Editing a minibinder against a Halobacillus PilZ domain-containing protein

Target, possibly a single domain of the protein: MMRYRRHETLRYRFDEPVEAKYRIVKVGGRTIQSSLGNAHIIDLSPGGMKLSTDMNISLEKKVQFFVQTTLAGKEIEVTANGVWCKKVHGNYHYGLDFLEDYDQDVVTALKTFRKHYNNKTS

Starting binder, 91 residues: GKEDKKALKAFVKKALEYEKDVKSGKPISKKKLKKYAKVLLKNMPVVVKMIAKKHGMDVEEQLKNVEKMFRDGGLNAGILLLSYAEDILKQ

Predicted starting complex, target first:
């Protein structure tokens, strides 16, 4: 088990972005239930992710995302604050900070994924 | 402009009414949904243009994206726009 002393060293960047669904669940003080949209997870850590969508939404308001994916057979559902947004090749990348502690779920799923991925590509 | 403000006010009023209906938890009749859709969709292009302009976003791109949101998720896209639209009304 790697001993984490610097947060940025636990981030895993996928060679192929992971398919995900997302929705906006809060804008400002307003709770909403948008439709599920398509997204891709570019990188993932216990505390957050970089998410690629086709939606440009202003983060001048507090925006919360719900993100759902299956990684190595494990369903991951997180709610996160949008922290930054950058336009990348016709899409929008969002830096998301998780609202809850998903460490066990995310770490477990990443370990399983990396084990299977390395076995298939080695 | 004055017509833009009128469209914005109509959109916000109707979106607030729709949000209240959704929050009630009761089913919304097809007739009532049609009335909401008429006002929200009529005024949505002006509202989206005003929001995009305020936030330095591409207007055509945002119109396309919001039209897709309404197509895929129905009138709840109007509630998403509401917080941004209300800020413009305060100016």
């Amino acid at each position: 088990m790697m001993r984490y002393r610097r947060h940025e060293t636990l981030r895993y960047r996928f060679d192929e972005p992971v398919e995900a669904k997302y929705r906006i669940v809060k804008v400002g003080g307003r709770t909403i239930q948008s439709s599920l949209g398509n997204a891709h997870i570019i990188d993932l850590s216990p505390g957050g992710m970089k998410l690629s969508t086709d939606m440009n939404i202003s983060l001048e308001k507090k925006v919360q995302f719900f993100v759902q994916t299956t990684l190595a057979g494990k369903e991951i559902e997180v709610t996160a604050n949008g922290v930054w947004c950058k336009k990348v090749h016709g899409n929008y990348h969002y830096g998301l900070d998780f609202l809850e502690d998903y460490d066990q779920d995310v770490v477990t799923a990443l370990k399983t994924f990396r084990k299977h991925y390395n076995n298939k590509t080695s | 402009g004055k017509e833009d403000k009128k469209a914005l006010k109509a959109f916000v009023k109707k979106a607030l009414e729709y949000e209240k209906d959704v929050k009630s938890g009761k089913p919304i009749s097809k007739k009532k949904l049609k009335k909401y859709a008429k006002v929200l969709l009529k005024n949505m292009p002006v509202v989206v243009k005003m929001i995009a302009k305020k936030h330095g976003m591409d207007v055509e791109e945002q119109l396309k994206n919001v039209e897709k949101m309404f197509r895929d998720g129905g009138l709840n896209a109007g509630i998403l726009l509401l917080s941004y639209a209300e800020d413009i009304l305060k100016q």

The site on the target is mostly loop. One side runs from the strand residues Ile24 and Val27 into a loop carrying Arg30, Ile32 and Gln33. The other comprises the loop from Asp54 to Lys61, with Val63 and Tyr92 on strands. The binder meets it chiefly with helices 3 and 4. Every structure and effect on binding described here is computed, not measured. Each design edits the best one so far, the incumbent, and is compared with it.

1. K68R with N76F is predicted to bind far worse than the incumbent. Binder Lys68, on helix 3, only grazes target Asp54, while Asn76, on helix 4, hydrogen-bonds to the backbone of target Gln33. Arginine keeps the charge, but phenylalanine is bulky and cannot make that bond, so N76F is the likelier culprit. The edits are not separated, however, and the variant has no reliable pose to inspect.

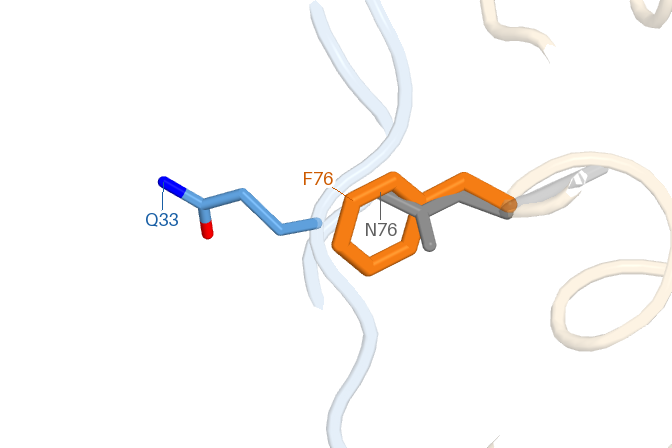
N76F laid onto the incumbent's pose near target Gln33, with the old side chain gray, the new one orange and the target blue. These views use one predicted model apiece and draw its polar contacts as dashes; the description keeps to bonds found in a majority of the models.

2. H55D likely makes the binder looser. Binder His55, on helix 2, lies against target Ser58 and Glu60 and hydrogen-bonds to both. Aspartate keeps the Ser58 bond, loses the one to Glu60 and sets a negative charge near that glutamate. Elsewhere, binder Asp87 now packs against target Lys61. Repulsion is a tempting explanation, but these contacts do not establish it.

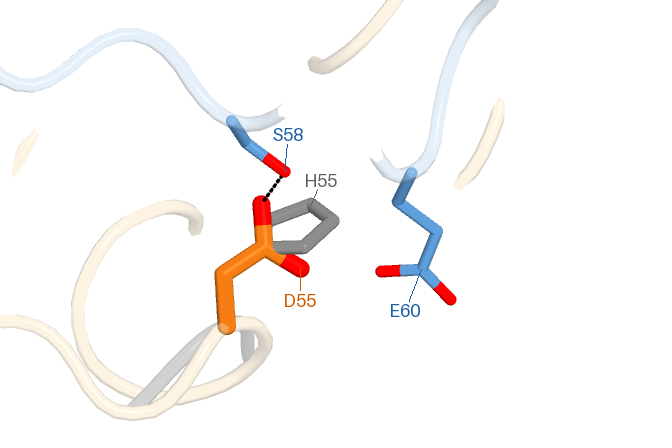
H55D with target Ser58 and Glu60.

3. With L80F, the binder may well hold the target more avidly. Binder Leu80, on helix 4, rests on target Ile24 and Ile32. The phenyl ring keeps those contacts and also reaches Val27 and Ile57, spanning both sides of the site. Fuller coverage of this hydrophobic patch plausibly helps in this background. The design becomes the incumbent.

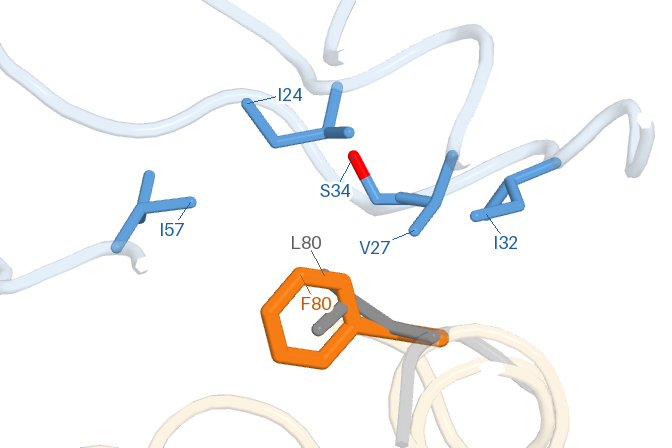
L80F among target Ile24, Val27, Ile32, Ser34 and Ile57.

4. As for H55Y, predicted binding stays about where it was. Tyrosine still lies against target Ser58 and Glu60 but makes neither of the histidine's hydrogen bonds, and binder Phe80 loses touch with target Ile32. Those bonds appear dispensable, at least with a ring covering the same surface. The incumbent keeps His55.

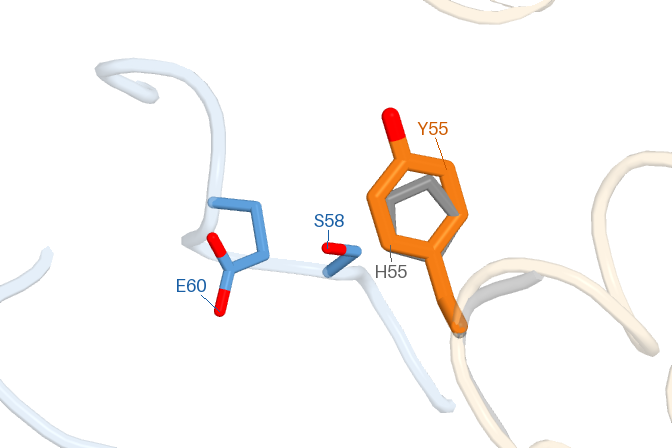
H55Y with target Ser58 and Glu60.

5. N65Q with L89E gives tighter computed binding. Binder Asn65, on helix 3, packs against target Met55. Glutamine, one methylene longer, keeps that contact and adds a hydrogen bond to the backbone of target Asn56, although binder Met57 slips off target Ile57. Position 89, on helix 4, has no lasting target contact as either residue. The new bond is the visible candidate for the gain, but neither edit is tested alone. Both are carried forward.

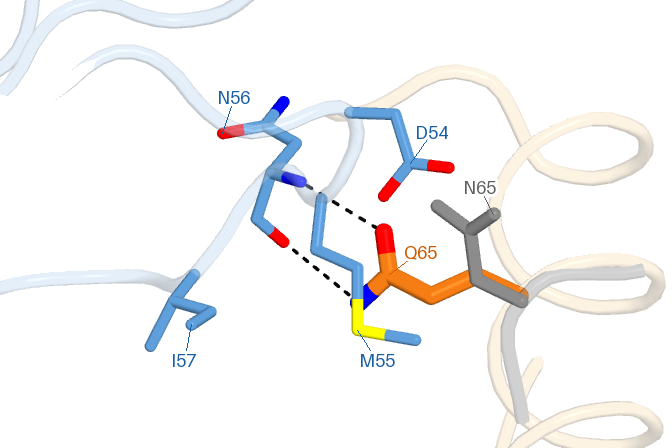
N65Q beside target Asp54, Met55, Asn56 and Ile57.

6. F80A is predicted to be far worse than the incumbent. Binder Phe80 covers target Ile24, Val27, Ile32 and Ile57, and with alanine the complex has no dependable pose. A methyl group presumably leaves that patch unfilled, removing a hydrophobic anchor.

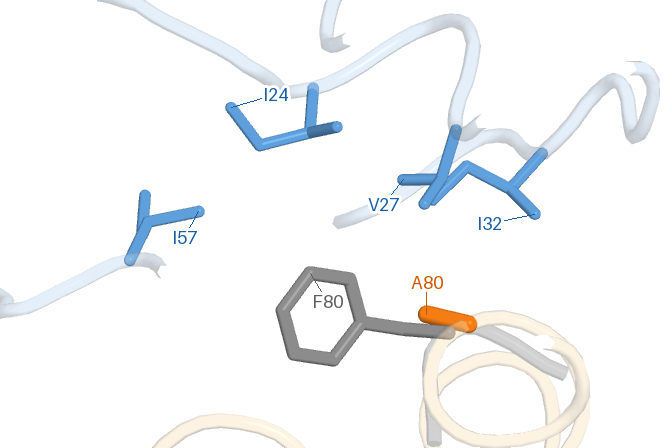
F80A laid onto the incumbent's pose, with target Ile24, Val27, Ile32 and Ile57.

7. L82Y with E86T likely leaves the binder much looser. Both positions lie on helix 4 and serve target Arg30: Leu82 packs against it and Glu86 forms a salt bridge. Tyrosine may crowd the arginine, and the short, neutral threonine cannot replace the ion pair. With paired edits and no trustworthy pose, the blame cannot be divided.

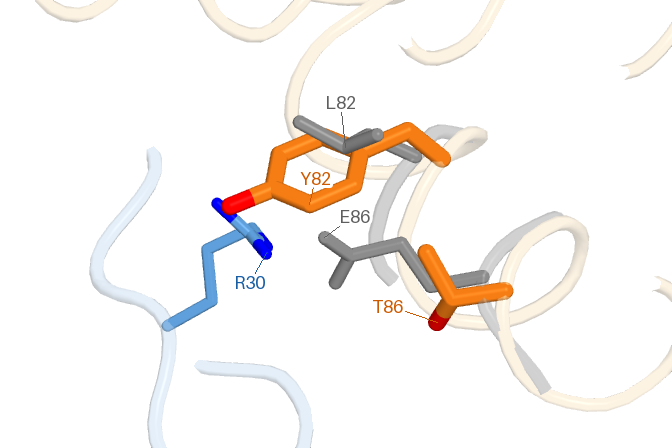
L82Y and E86T laid onto the incumbent's pose around target Arg30.

8. With E86D, the binder is expected to hold the target much as before. The shorter acid still forms the salt bridge with target Arg30, whose flexible side chain can probably make up the distance. Binder Phe80 loses its contact with target Ile24 at no evident cost. Glu86 stays.

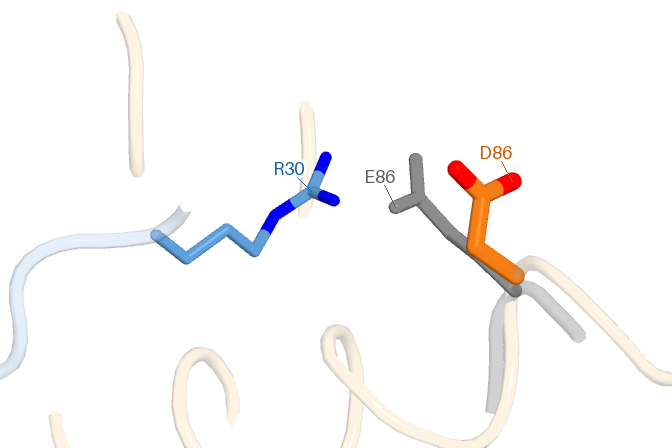
E86D with target Arg30.

9. Turning to V12I, modelled binding is essentially unchanged. Binder position 12, on helix 1, makes no persistent contact with the target as valine or isoleucine, so the extra carbon has nothing to offer the interface. The edit is not kept.

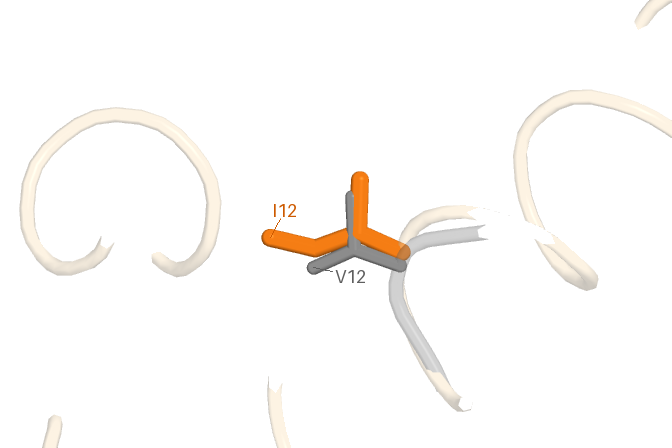
V12I, with no target residue close enough to be drawn.

10. M57Y with Q65F gives far weaker computed binding. Binder Met57, in the loop between helices 2 and 3, packs against target Asn56, while Gln65 touches target Met55 and bonds to the Asn56 backbone. Rigid rings may fit poorly where flexible chains followed the target loop, and phenylalanine forfeits the hydrogen bond. The variant's pose is too uncertain to confirm either idea, and either edit could be responsible.

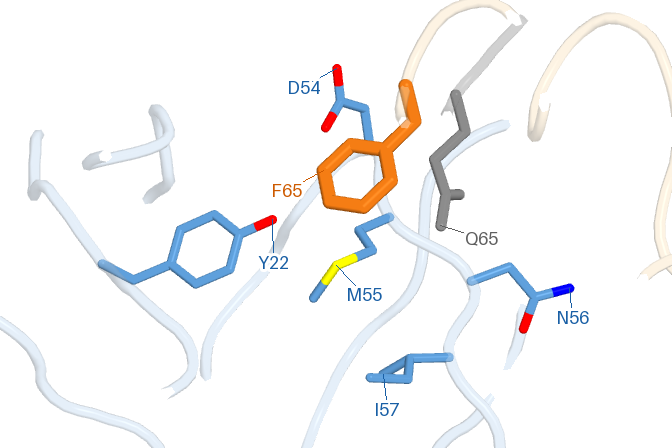
Q65F with target Tyr22, Asp54, Met55, Asn56 and Ile57.

11. E19D with Q62L is predicted to do far worse than the incumbent. On binder helix 1, Asp19 preserves the salt bridge that Glu19 makes with target Arg30. On helix 3, Leu62 gives up the glutamine's hydrogen bond to the backbone of target Asn56 and scarcely reaches that residue. A new bond from binder Lys23 to the backbone of target Thr31 does not compensate. Suspicion falls on Q62L, though E19D is not cleared.

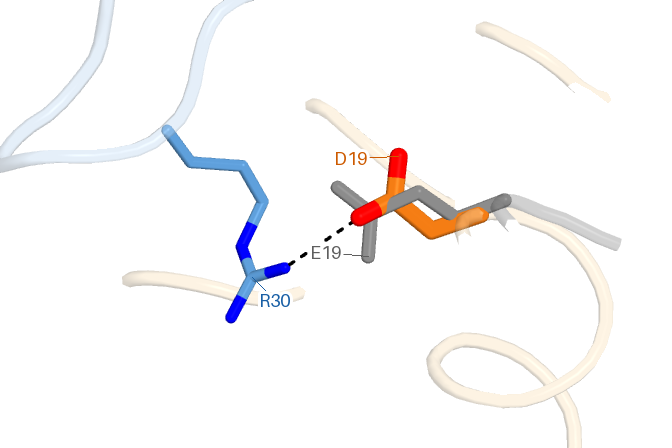
E19D with target Arg30.

12. E86Q likely leaves the binder on par with the incumbent. The salt bridge with target Arg30 becomes a neutral hydrogen bond. A polar partner at binder position 86 seems to suffice, perhaps because binder Glu19 also offers the arginine a negative charge. Glu86 is retained.

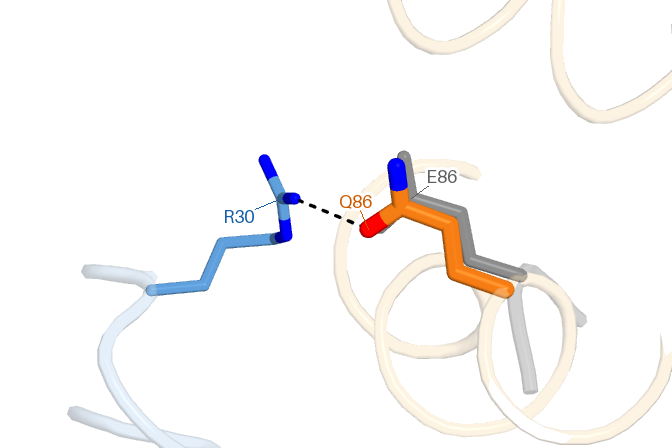
E86Q with target Arg30.

13. With Q62S, the binder may well hold the target less avidly. Binder Gln62 bonds to the backbone of target Asn56, whereas serine makes no sustained target contact. Serine is polar but short, and leucine is longer but apolar, so this position appears to need both reach and a hydrogen-bonding tip. The edit is dropped.

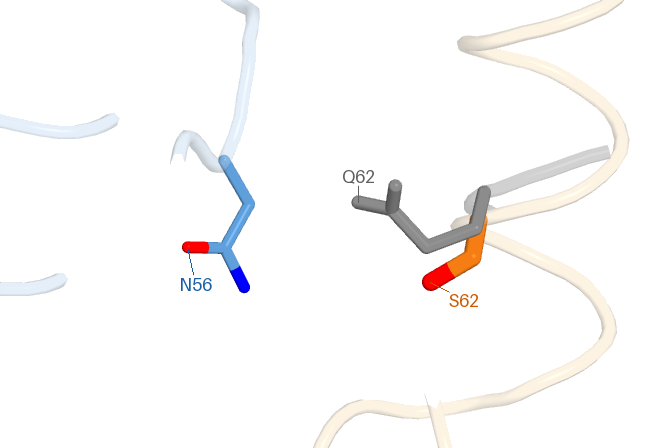
Q62S with target Asn56.

14. When it comes to S83H, predicted binding gets much worse. In the incumbent, binder Ser83, on helix 4, nestles against target Val27 and Lys61 and hydrogen-bonds to Arg30. An imidazole ring is probably too large for so close an approach, though the variant yields no credible pose in which to check for a clash.

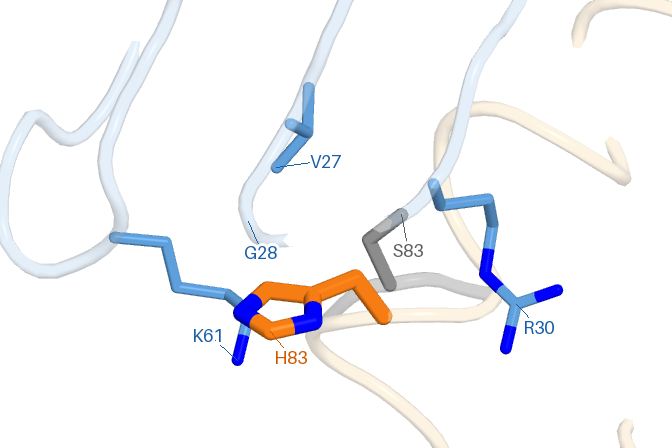
S83H laid onto the incumbent's pose, with target Val27, Gly28, Arg30 and Lys61.

15. F80L leaves computed binding about the same, although it reverses the gainful edit of design 3. Leucine gives up target Val27 but keeps Ile24 and Ile32, and this time reaches Ile57 as well. Binder Met57 and Tyr84 also pick up contacts with target Ile57. That repacking may cover for the ring, whose advantage seems to depend on the surrounding sequence. Phe80 stays.

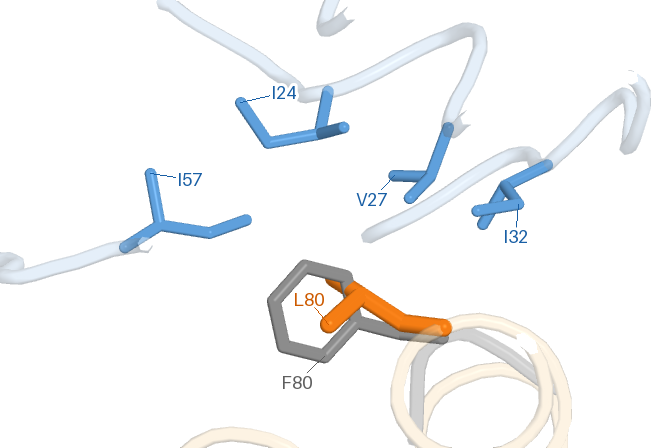
F80L among target Ile24, Val27, Ile32 and Ile57.

16. H55D, tried again on the present incumbent, is predicted to bind better. As in design 2, binder Asp55 bonds to target Ser58, loses the histidine's bond to Glu60 and sits near that like charge, though it now packs against Glu60 too. These contacts do not explain the reversal. The binder has since acquired L80F, N65Q and L89E, and the nearby charge is evidently tolerable in this model. The design becomes the incumbent.

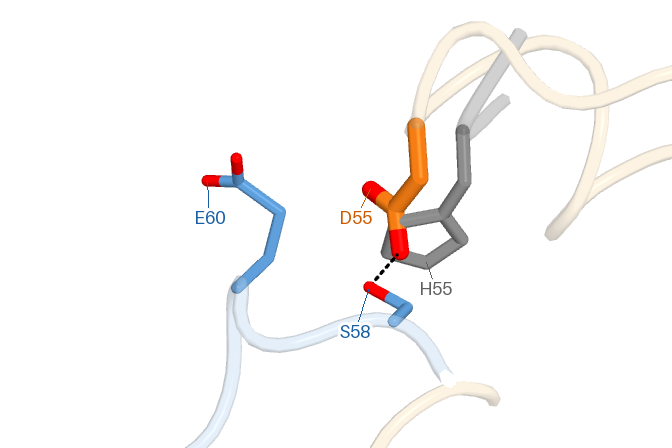
H55D with target Ser58 and Glu60.

17. With Y18F, the binder is likely on par with the incumbent. Binder position 18, on helix 1, has no regular target contact with or without its hydroxyl. Elsewhere, binder Ser83 loses a hydrogen bond to the backbone of target Val27, with no clear penalty. Tyr18 is kept.

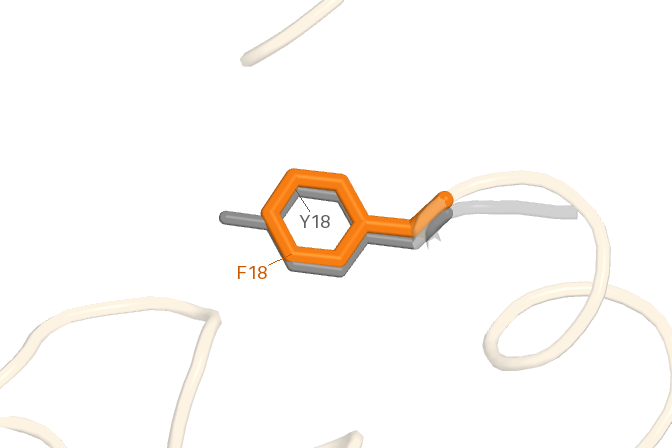
Y18F, with no target residue near enough to be drawn.

The best overall is design 16, carrying H55D, N65Q, L80F and L89E. It is predicted to bind far better than the starting binder, and its interface is modelled with confidence.

Final binder: GKEDKKALKAFVKKALEYEKDVKSGKPISKKKLKKYAKVLLKNMPVVVKMIAKKDGMDVEEQLKQVEKMFRDGGLNAGIFLLSYAEDIEKQ

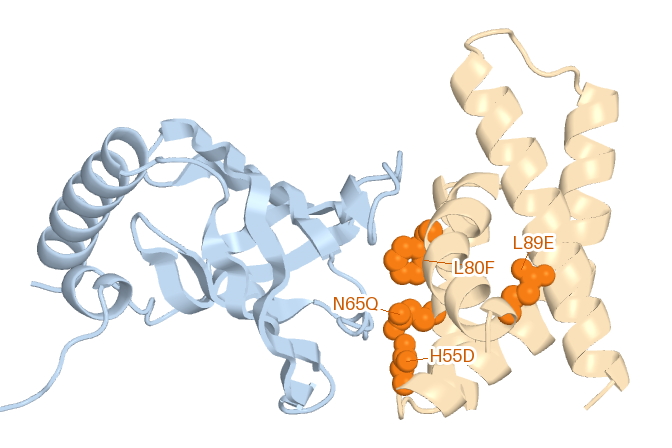
The whole final complex, with the target pale blue, the binder pale orange and the side chains that differ from the start as orange spheres.

The predictions favor a substantial hydrophobic side chain at binder position 80, over the target patch around Ile24, Val27 and Ile57. Phenylalanine serves, as does leucine in the later background, but alanine does not. Nearby, they favor the small Ser83 over histidine. Binder Tyr84, Asp87 and Glu61 also contact the target, at Ser58, Lys61 and Tyr92 respectively, but go untested.

Around this core, the models favor polar side chains that reach exposed target backbone: binder Gln62 and Gln65 at Asn56, and Asn76 at Gln33. Of these, only position 62 is tested alone. Target Arg30 is served by binder Glu19, Leu82 and position 86, where glutamate, aspartate and glutamine do about equally well. Binder position 55 depends on context and should not be judged on charge alone, while conservative edits at 12 and 18 bring nothing.

The changes to avoid, on these predictions, are stripping down the hydrophobic anchor, shortening Gln62 and enlarging Ser83. Aromatic rings at binder positions 57, 65, 76 and 82 also deserve caution, although each appears only within a pair of edits.